# Designing a minibinder against a FAS1 domain

The target is a FAS1 domain-containing protein from *Streptosporangium carneum*, possibly a single domain of it, and the binder is a 72-residue minibinder.

Target sequence: MTDRLETAKDITLFAPVDAAFTKLSAAEQQQLFADRDKLAQVVSYHVAMGRHSLADLSDTVLPTLQGGKLTIKRSGDIYMVNEATVLCGNIQTANATVYFIDTVLKP

Starting binder: SFPAFAFGFFIALDVLSGVSVDEAWERVEEAFPDASEEERRRLMLEAVEPYRDSDDERDRRFYEDVRRFLEQ

The predicted pose of the binder on its target:
Amino acid sequence: MTDRLETAKDITLFAPVDAAFTKLSAAEQQQLFADRDKLAQVVSYHVAMGRHSLADLSDTVLPTLQGGKLTIKRSGDIYMVNEATVLCGNIQTANATVYFIDTVLKP
Amino acid sequence: SFPAFAFGFFIALDVLSGVSVDEAWERVEEAFPDASEEERRRLMLEAVEPYRDSDDERDRRFYEDVRRFLEQ
């Protein structure tokens, strides 16, 4: 996992807000946070390589650090990543463009 | 309340990335600008607690480095 993070600069992160985590059942939360390997898989699924602006997030598929793919849909001003709605985003940080989402993405 | 799970999510990414504590701190400052420094410190300490006893030595080192950085 750490070897792949020499390219961790210039990524796009789809970060769930706390309300997204509370939608998970107690069992799902326990399973998500049960051990490091499980958590790493889920976190890596929220990371797309490269910086993606809102213009780039229109009806496309993004490969993730985990290896699976994210389906991006746009309907007017609403952006969805799989089943998650983008709440706000295009936040530029030193290492990533961040989008906050309302649902935890499951690989 | 402040976003405890979201902090944990950012910290998990930092642990996987092998970033320094300074960089991890900068990321949470940039991502959660409305939180006070005191709140960010508290949330960061909570977020690294799962790595205290991790099977991965680098996780345990990150935990120790964060606590030293934030608690002195």
């Amino acid at each position: 996992m750490t070897d792949r993070l020499e390219t961790a600069k210039d990524i796009t992160l789809f970060a769930p807000v706390d309300a997204a985590f509370t939608k998970l059942s107690a069992a799902e939360q326990q399973q998500l946070f049960a051990d490091r390997d499980k958590l790493a898989q889920v976190v890596s699924y929220h990371v797309a390589m490269g910086r993606h602006s809102l213009a780039d997030l229109s009806d496309t598929v993004l490969p993730t650090l985990q290896g699976g793919k994210l389906t991006i849909k746009r309907s007017g001003d609403i952006y969805m990543v799989n089943e998650a709605t983008v709440l706000c985003g295009n936040i530029q940080t030193a290492n990533a463009t961040v989008y906050f989402i309302d649902t935890v993405l499951k690989p | 309340s402040f976003p405890a799970f979201a902090f944990g999510f950012f910290i998990a990414l930092d642990v996987l990335s092998g970033v320094s504590v300074d960089e991890a701190w900068e990321r949470v400052e940039e991502a959660f600008p409305d939180a006070s420094e005191e709140e960010r410190r508290r949330l960061m300490l909570e977020a690294v607690e799962p790595y205290r006893d991790s099977d991965d030595e680098r996780d345990r080192r990150f935990y120790e480095d964060v606590r030293r950085f934030l608690e002195q």

The site is largely hydrophobic. Helix 1 of the binder lies across the target's strand residues L13, A15, P16, V98 and F100 and its helical residues F21, L39, A40, V43 and H46. Around this patch, the target offers polar groups at D18, R36, T93 and N95.

Every structure and outcome here comes from computer prediction, and none has been measured. Each design is compared with the reference, the best design so far, which at first is the starting binder.

## 1. L16→F

Binder L16, in helix 1, rests against target M1, L5, A40 and V43. With phenylalanine here, predicted affinity falls sharply. The binder can no longer be placed reliably on the target, so there are no new contacts to read. A rigid aromatic ring probably fits poorly in a space that suits branched leucine.

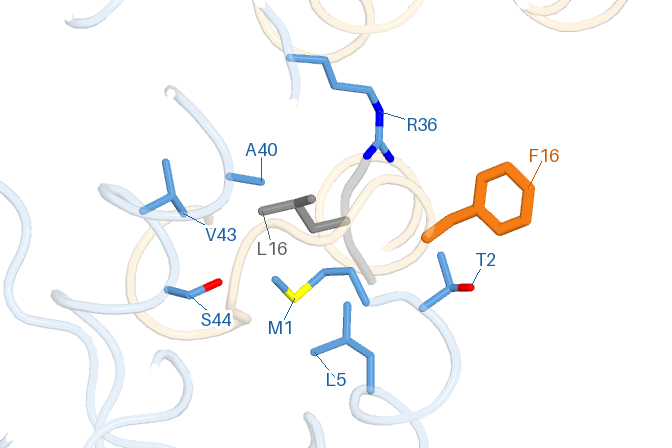
L16→F overlaid on the reference pose, with the old side chain gray, the new one orange, and target residues including L5, A40 and V43 blue. Throughout, dashed lines are the polar contacts of just the one model drawn; the description keeps to bonds found in a majority of the models.

## 2. A6→E

Binder A6, in helix 1, hydrogen-bonds through its backbone to target D18. Glutamate is predicted to diminish binding, and the modelled complex becomes uncertain. A likely reason is that a longer side chain crowds this close backbone approach, with repulsion from the acidic D18 as a possible further cost.

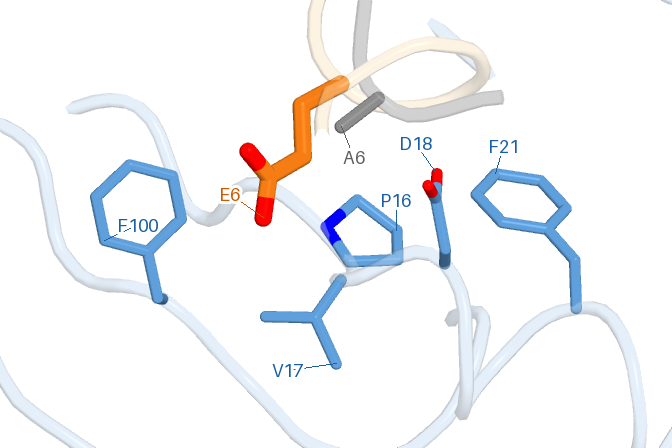
A6→E beside target P16, V17, D18, F21 and F100.

## 3. E30→L

In helix 2, binder E30 lies against target T93 and hydrogen-bonds to the backbone of target A94. The leucine design is predicted to bind worse. No dependable pose emerges, but a hydrocarbon side chain cannot make that hydrogen bond, which may account for the loss.

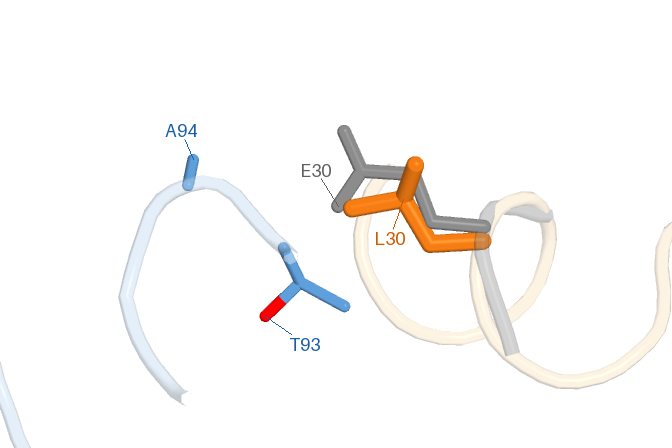
E30→L overlaid on the reference pose, near target T93 and A94.

## 4. F32→K

The binder's loop residue F32 meets another aromatic ring, target F100. Predicted affinity falls with lysine, and the binder's placement is unclear. A flexible, charged side chain is presumably a poorer cover for this nonpolar surface.

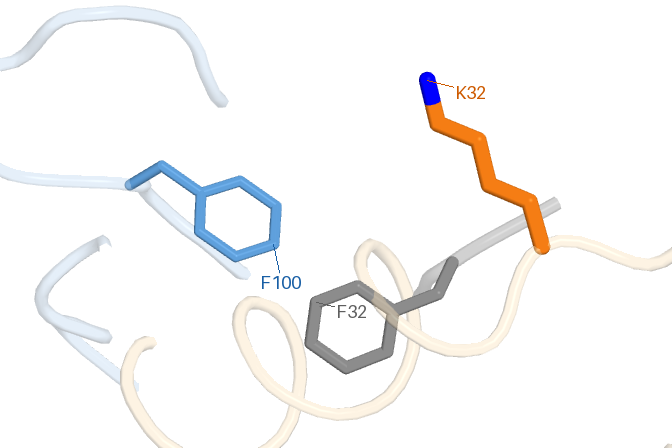
F32→K overlaid on the reference pose, next to target F100.

## 5. R58→F

Binder R58, in helix 4, only grazes target T2. Phenylalanine is predicted to diminish binding greatly, leaving no trustworthy model of the complex. So faint a contact does not explain a loss this large.

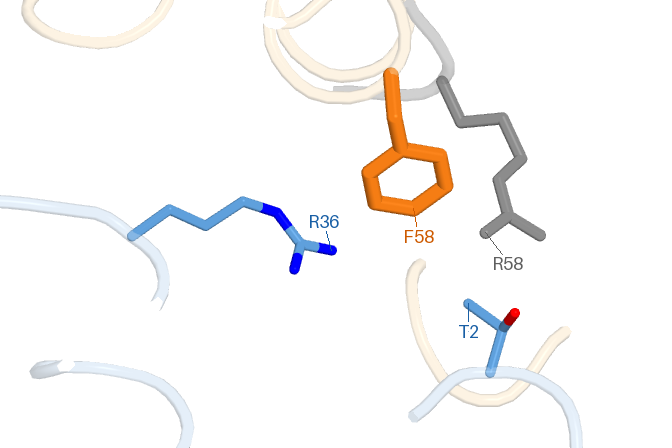
R58→F overlaid on the reference pose, with target T2 and R36.

## 6. E23→G

Binder E23, in helix 2, makes marginal contact with target N95. The glycine design is predicted to bind far worse, and its pose is unresolved. The contact offers little explanation. Because glycine makes a backbone more flexible, it may instead destabilize the helix that presents binder R27 and E30 to the target.

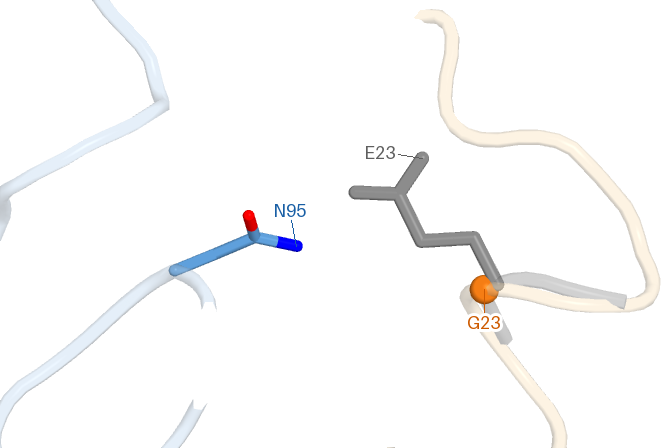
E23→G overlaid on the reference pose, near target N95.

## 7. F2→S

Binder F2, in the N-terminal loop, just brushes target D18. Predicted affinity drops steeply with serine, and no reliable bound arrangement is found. The ring may help organize the loop or supply useful hydrophobic bulk, although its starting contact shows neither role.

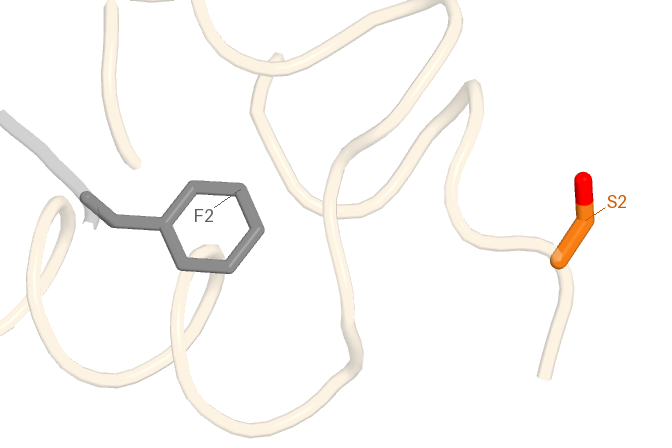
F2→S overlaid on the reference pose, with no target residue near enough to draw.

## 8. D59→E

Binder D59, in helix 4, forms a salt bridge with target R36. Glutamate keeps the charge and adds a methylene group. This design is predicted to bind much worse, with an uncertain pose. Charge alone is apparently insufficient: aspartate's shorter reach may suit the salt bridge or the binder's local fold. The starting binder is still the reference.

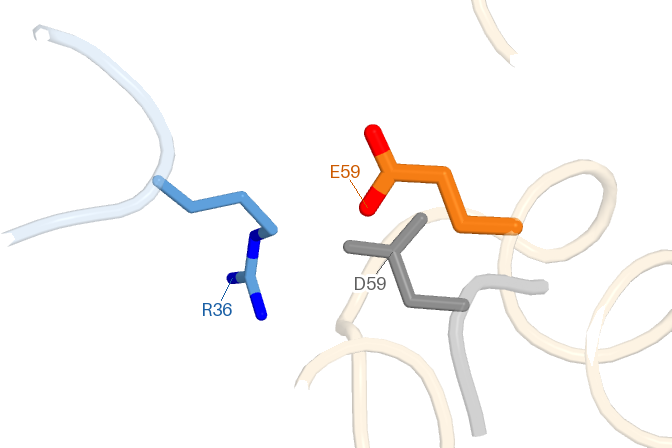
D59→E opposite target R36.

## 9. F5→Y

In the N-terminal loop, binder F5 touches target D18, F21 and F33, and its backbone hydrogen-bonds to D18. Tyrosine is predicted to boost binding, and this design becomes the reference.

Y5 keeps the interactions with D18 and F21, leaves F33 and gains a hydrogen bond to target Q29. Elsewhere, binder A6, L13 and L16 pick up packing against target V17, T7 and R36, respectively. The added hydroxyl plausibly suits a partly polar edge of the site, though the closer seating of helix 1 may also contribute.

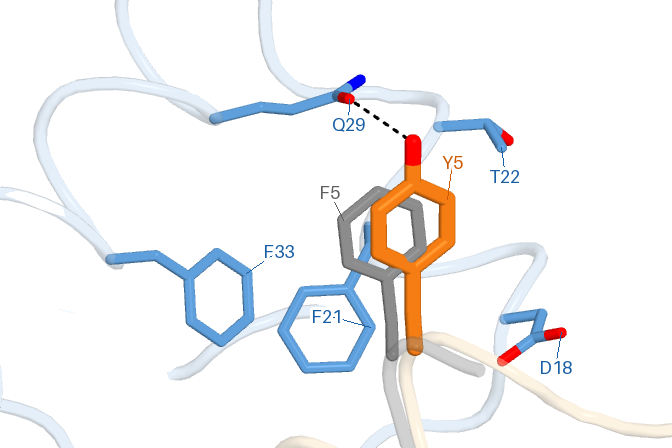
F5→Y among target D18, F21, T22, Q29 and F33.

## 10. L16→F

In the Y5 reference, binder L16 nestles among target L5, R36, L39, A40 and V43, and shares a backbone-to-backbone hydrogen bond with that L5. Phenylalanine is predicted to diminish binding severely, and once more the complex cannot be modelled with confidence. Seeing this in both backgrounds strengthens the inference that the pocket accommodates leucine's shape better than a ring.

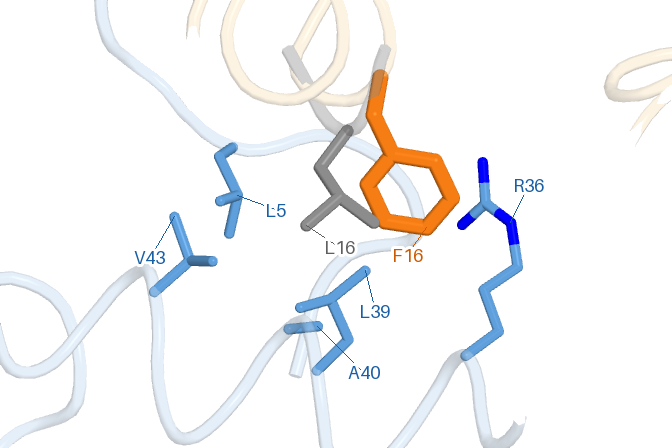
L16→F overlaid on the reference pose, among target L5, R36, L39, A40 and V43.

## 11. A6→Q

Binder A6 now touches target V17 as well as making its backbone hydrogen bond to target D18. With glutamine, predicted affinity falls sharply.

Q6 retains the hydrogen bond but loses V17. Binder F10, L13 and L16 also lose their packing against target F100, T7 and R36, respectively. Since neutral glutamine and charged glutamate are both unfavorable, size is the likelier shared problem: a long side chain may shift helix 1 out of its seat.

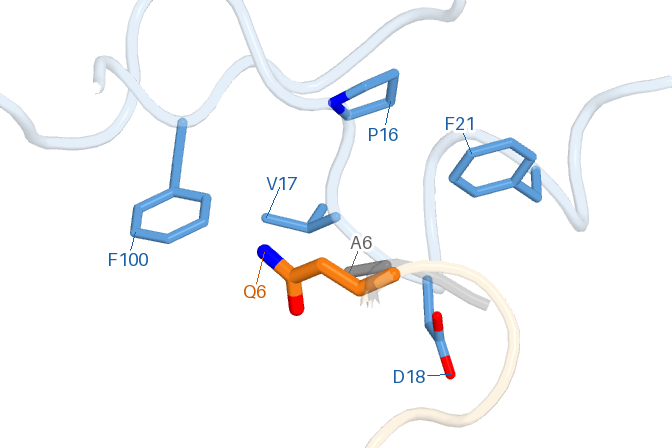
A6→Q beside target P16, V17, D18, F21 and F100.

## 12. Y5→N

Binder Y5 lies against target D18 and F21, with hydrogen bonds to target Q29 and, through its backbone, to D18. Asparagine is predicted to boost binding greatly, so N5 replaces Y5 in the reference.

N5 only skims D18 and F21, and neighboring binder A4 also loses its backbone hydrogen bond to D18. These losses do not explain the gain. One reading that fits phenylalanine, tyrosine and asparagine alike is that this position prefers polarity and has no need of a ring. A small polar residue may let the loop settle more comfortably, and in this model binder F2 and P3 rest on target F33 and L39.

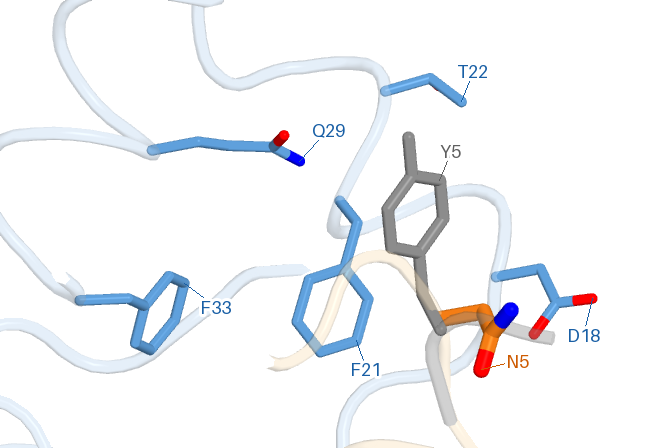
Y5→N among target D18, F21, T22, Q29 and F33.

## 13. E30→L

In the N5 reference, binder E30 still contacts target T93 and hydrogen-bonds to the backbone of target A94. The leucine design is predicted to bind far worse.

L30 keeps the T93 contact without the hydrogen bond. Target T7 loses both its packing with binder L13 and its hydrogen bonds with binder R27. Binder F2 gains a backbone hydrogen bond with target F33, and binder A4 meets target Q29 and F33, but these evidently do not compensate. Glutamate probably anchors helix 2 in a way that supports contacts beyond its own.

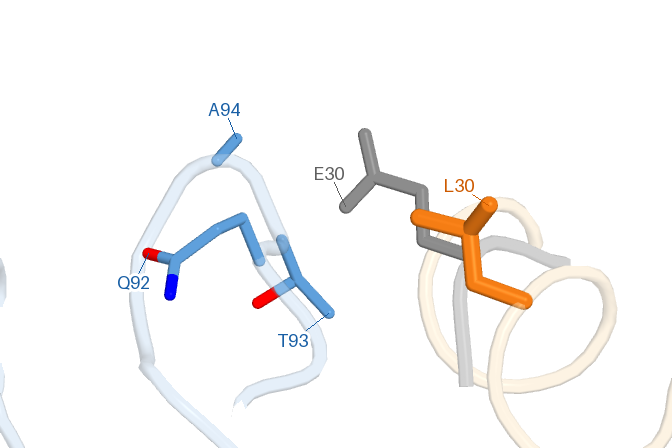
E30→L near target Q92, T93 and A94.

## 14. F10→M

Binder F10, in helix 1, covers the target's strand residues L13, A15, V98 and F100. Predicted affinity drops steeply with methionine.

Of that patch, M10 reaches only target L13. Binder L13 and S17 lose their contacts with target T7, including a hydrogen bond from S17, while binder R27 gains packing against target T93. Methionine is hydrophobic too, but its narrow chain seems unable to replace the broad face of a ring.

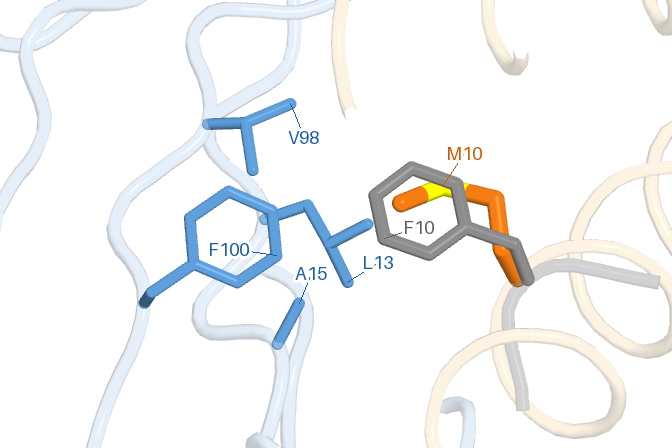
F10→M against target L13, A15, V98 and F100.

## 15. F9→T

Binder F9, also in helix 1, sits among target P16, F21, V43 and H46. Threonine is predicted to diminish binding greatly, and the binder has no well-defined placement. This short side chain probably leaves the pocket underfilled, and its β-branching is also less favorable in a helix.

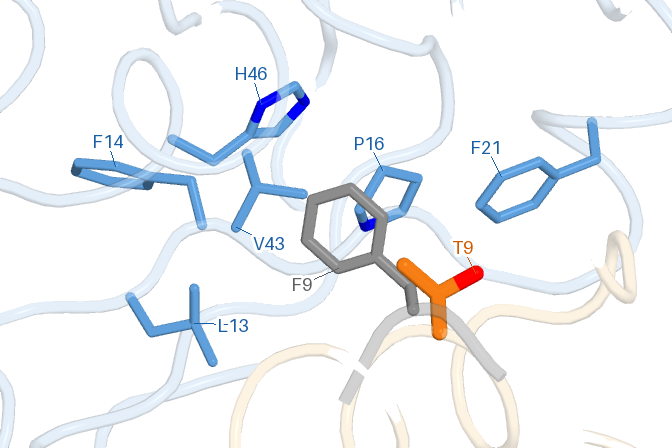
F9→T overlaid on the reference pose, with target residues including P16, F21, V43 and H46.

## 16. F32→K

Binder F32 still leans on target F100 in the N5 reference. The lysine design is predicted to bind worse, so the reference is unchanged.

K32 finds no consistent partner on the target, and binder R27 loses a hydrogen bond to target T7 and its packing against target N95. Binder F2 and A4 gain the same contacts as in design 13, again without a net benefit. Aromatic packing at position 32 probably helps hold this side of the binder in place.

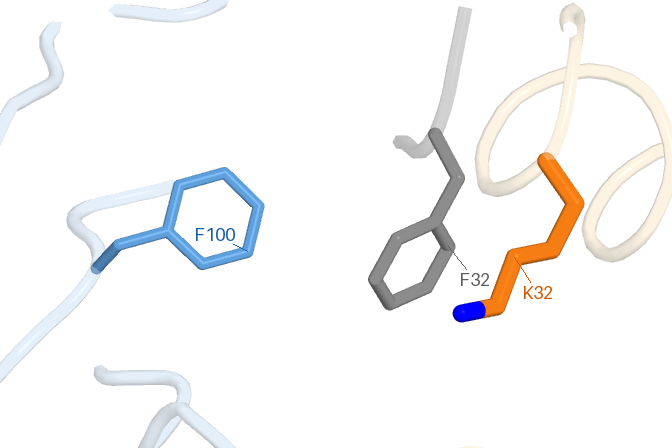
F32→K next to target F100.

## What this target wants from a binder

The best design overall is design 12. It differs from the start only by F5→N, reached by way of tyrosine, and is predicted to bind far better, with a confidently modelled interface.

Final binder: SFPANAFGFFIALDVLSGVSVDEAWERVEEAFPDASEEERRRLMLEAVEPYRDSDDERDRRFYEDVRRFLEQ

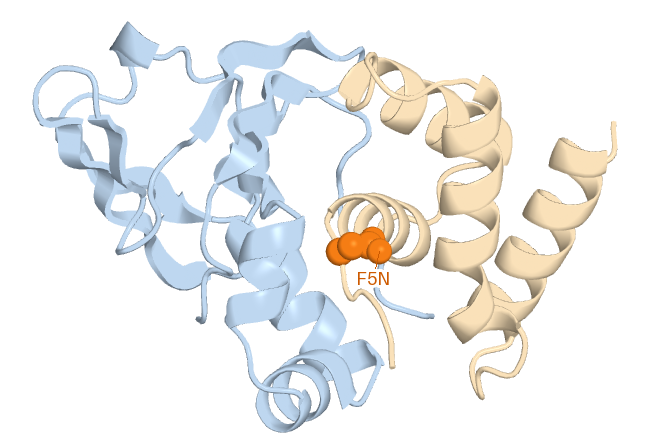
The whole final complex, with the target pale blue, the binder pale orange and the F5→N side chain as orange spheres.

The predictions favor a hydrophobic face on binder helix 1 with closely matched shapes: aromatic rings at F9 and F10, leucine at position 16, and a small alanine at position 6, where the backbone approaches target D18. Binder A12, L13, S17 and R27 also contact the target, but no substitution tests them.

Around that core, they favor binder E30 for its hydrogen bond to target A94, an aromatic F32 against target F100, and the short acidic D59 opposite target R36. At binder position 5, small, polar asparagine does best of the residues tried, despite making little contact.

The predictions argue against enlarging binder positions 6, 16 or 59, removing the rings at 9, 10 or 32, and making position 30 nonpolar. They also favor keeping binder F2, E23 and R58 over the replacements tried. These hardly contact the target in the starting model, yet substituting each greatly lowers predicted affinity, so sparse contact does not mean a position is free to change.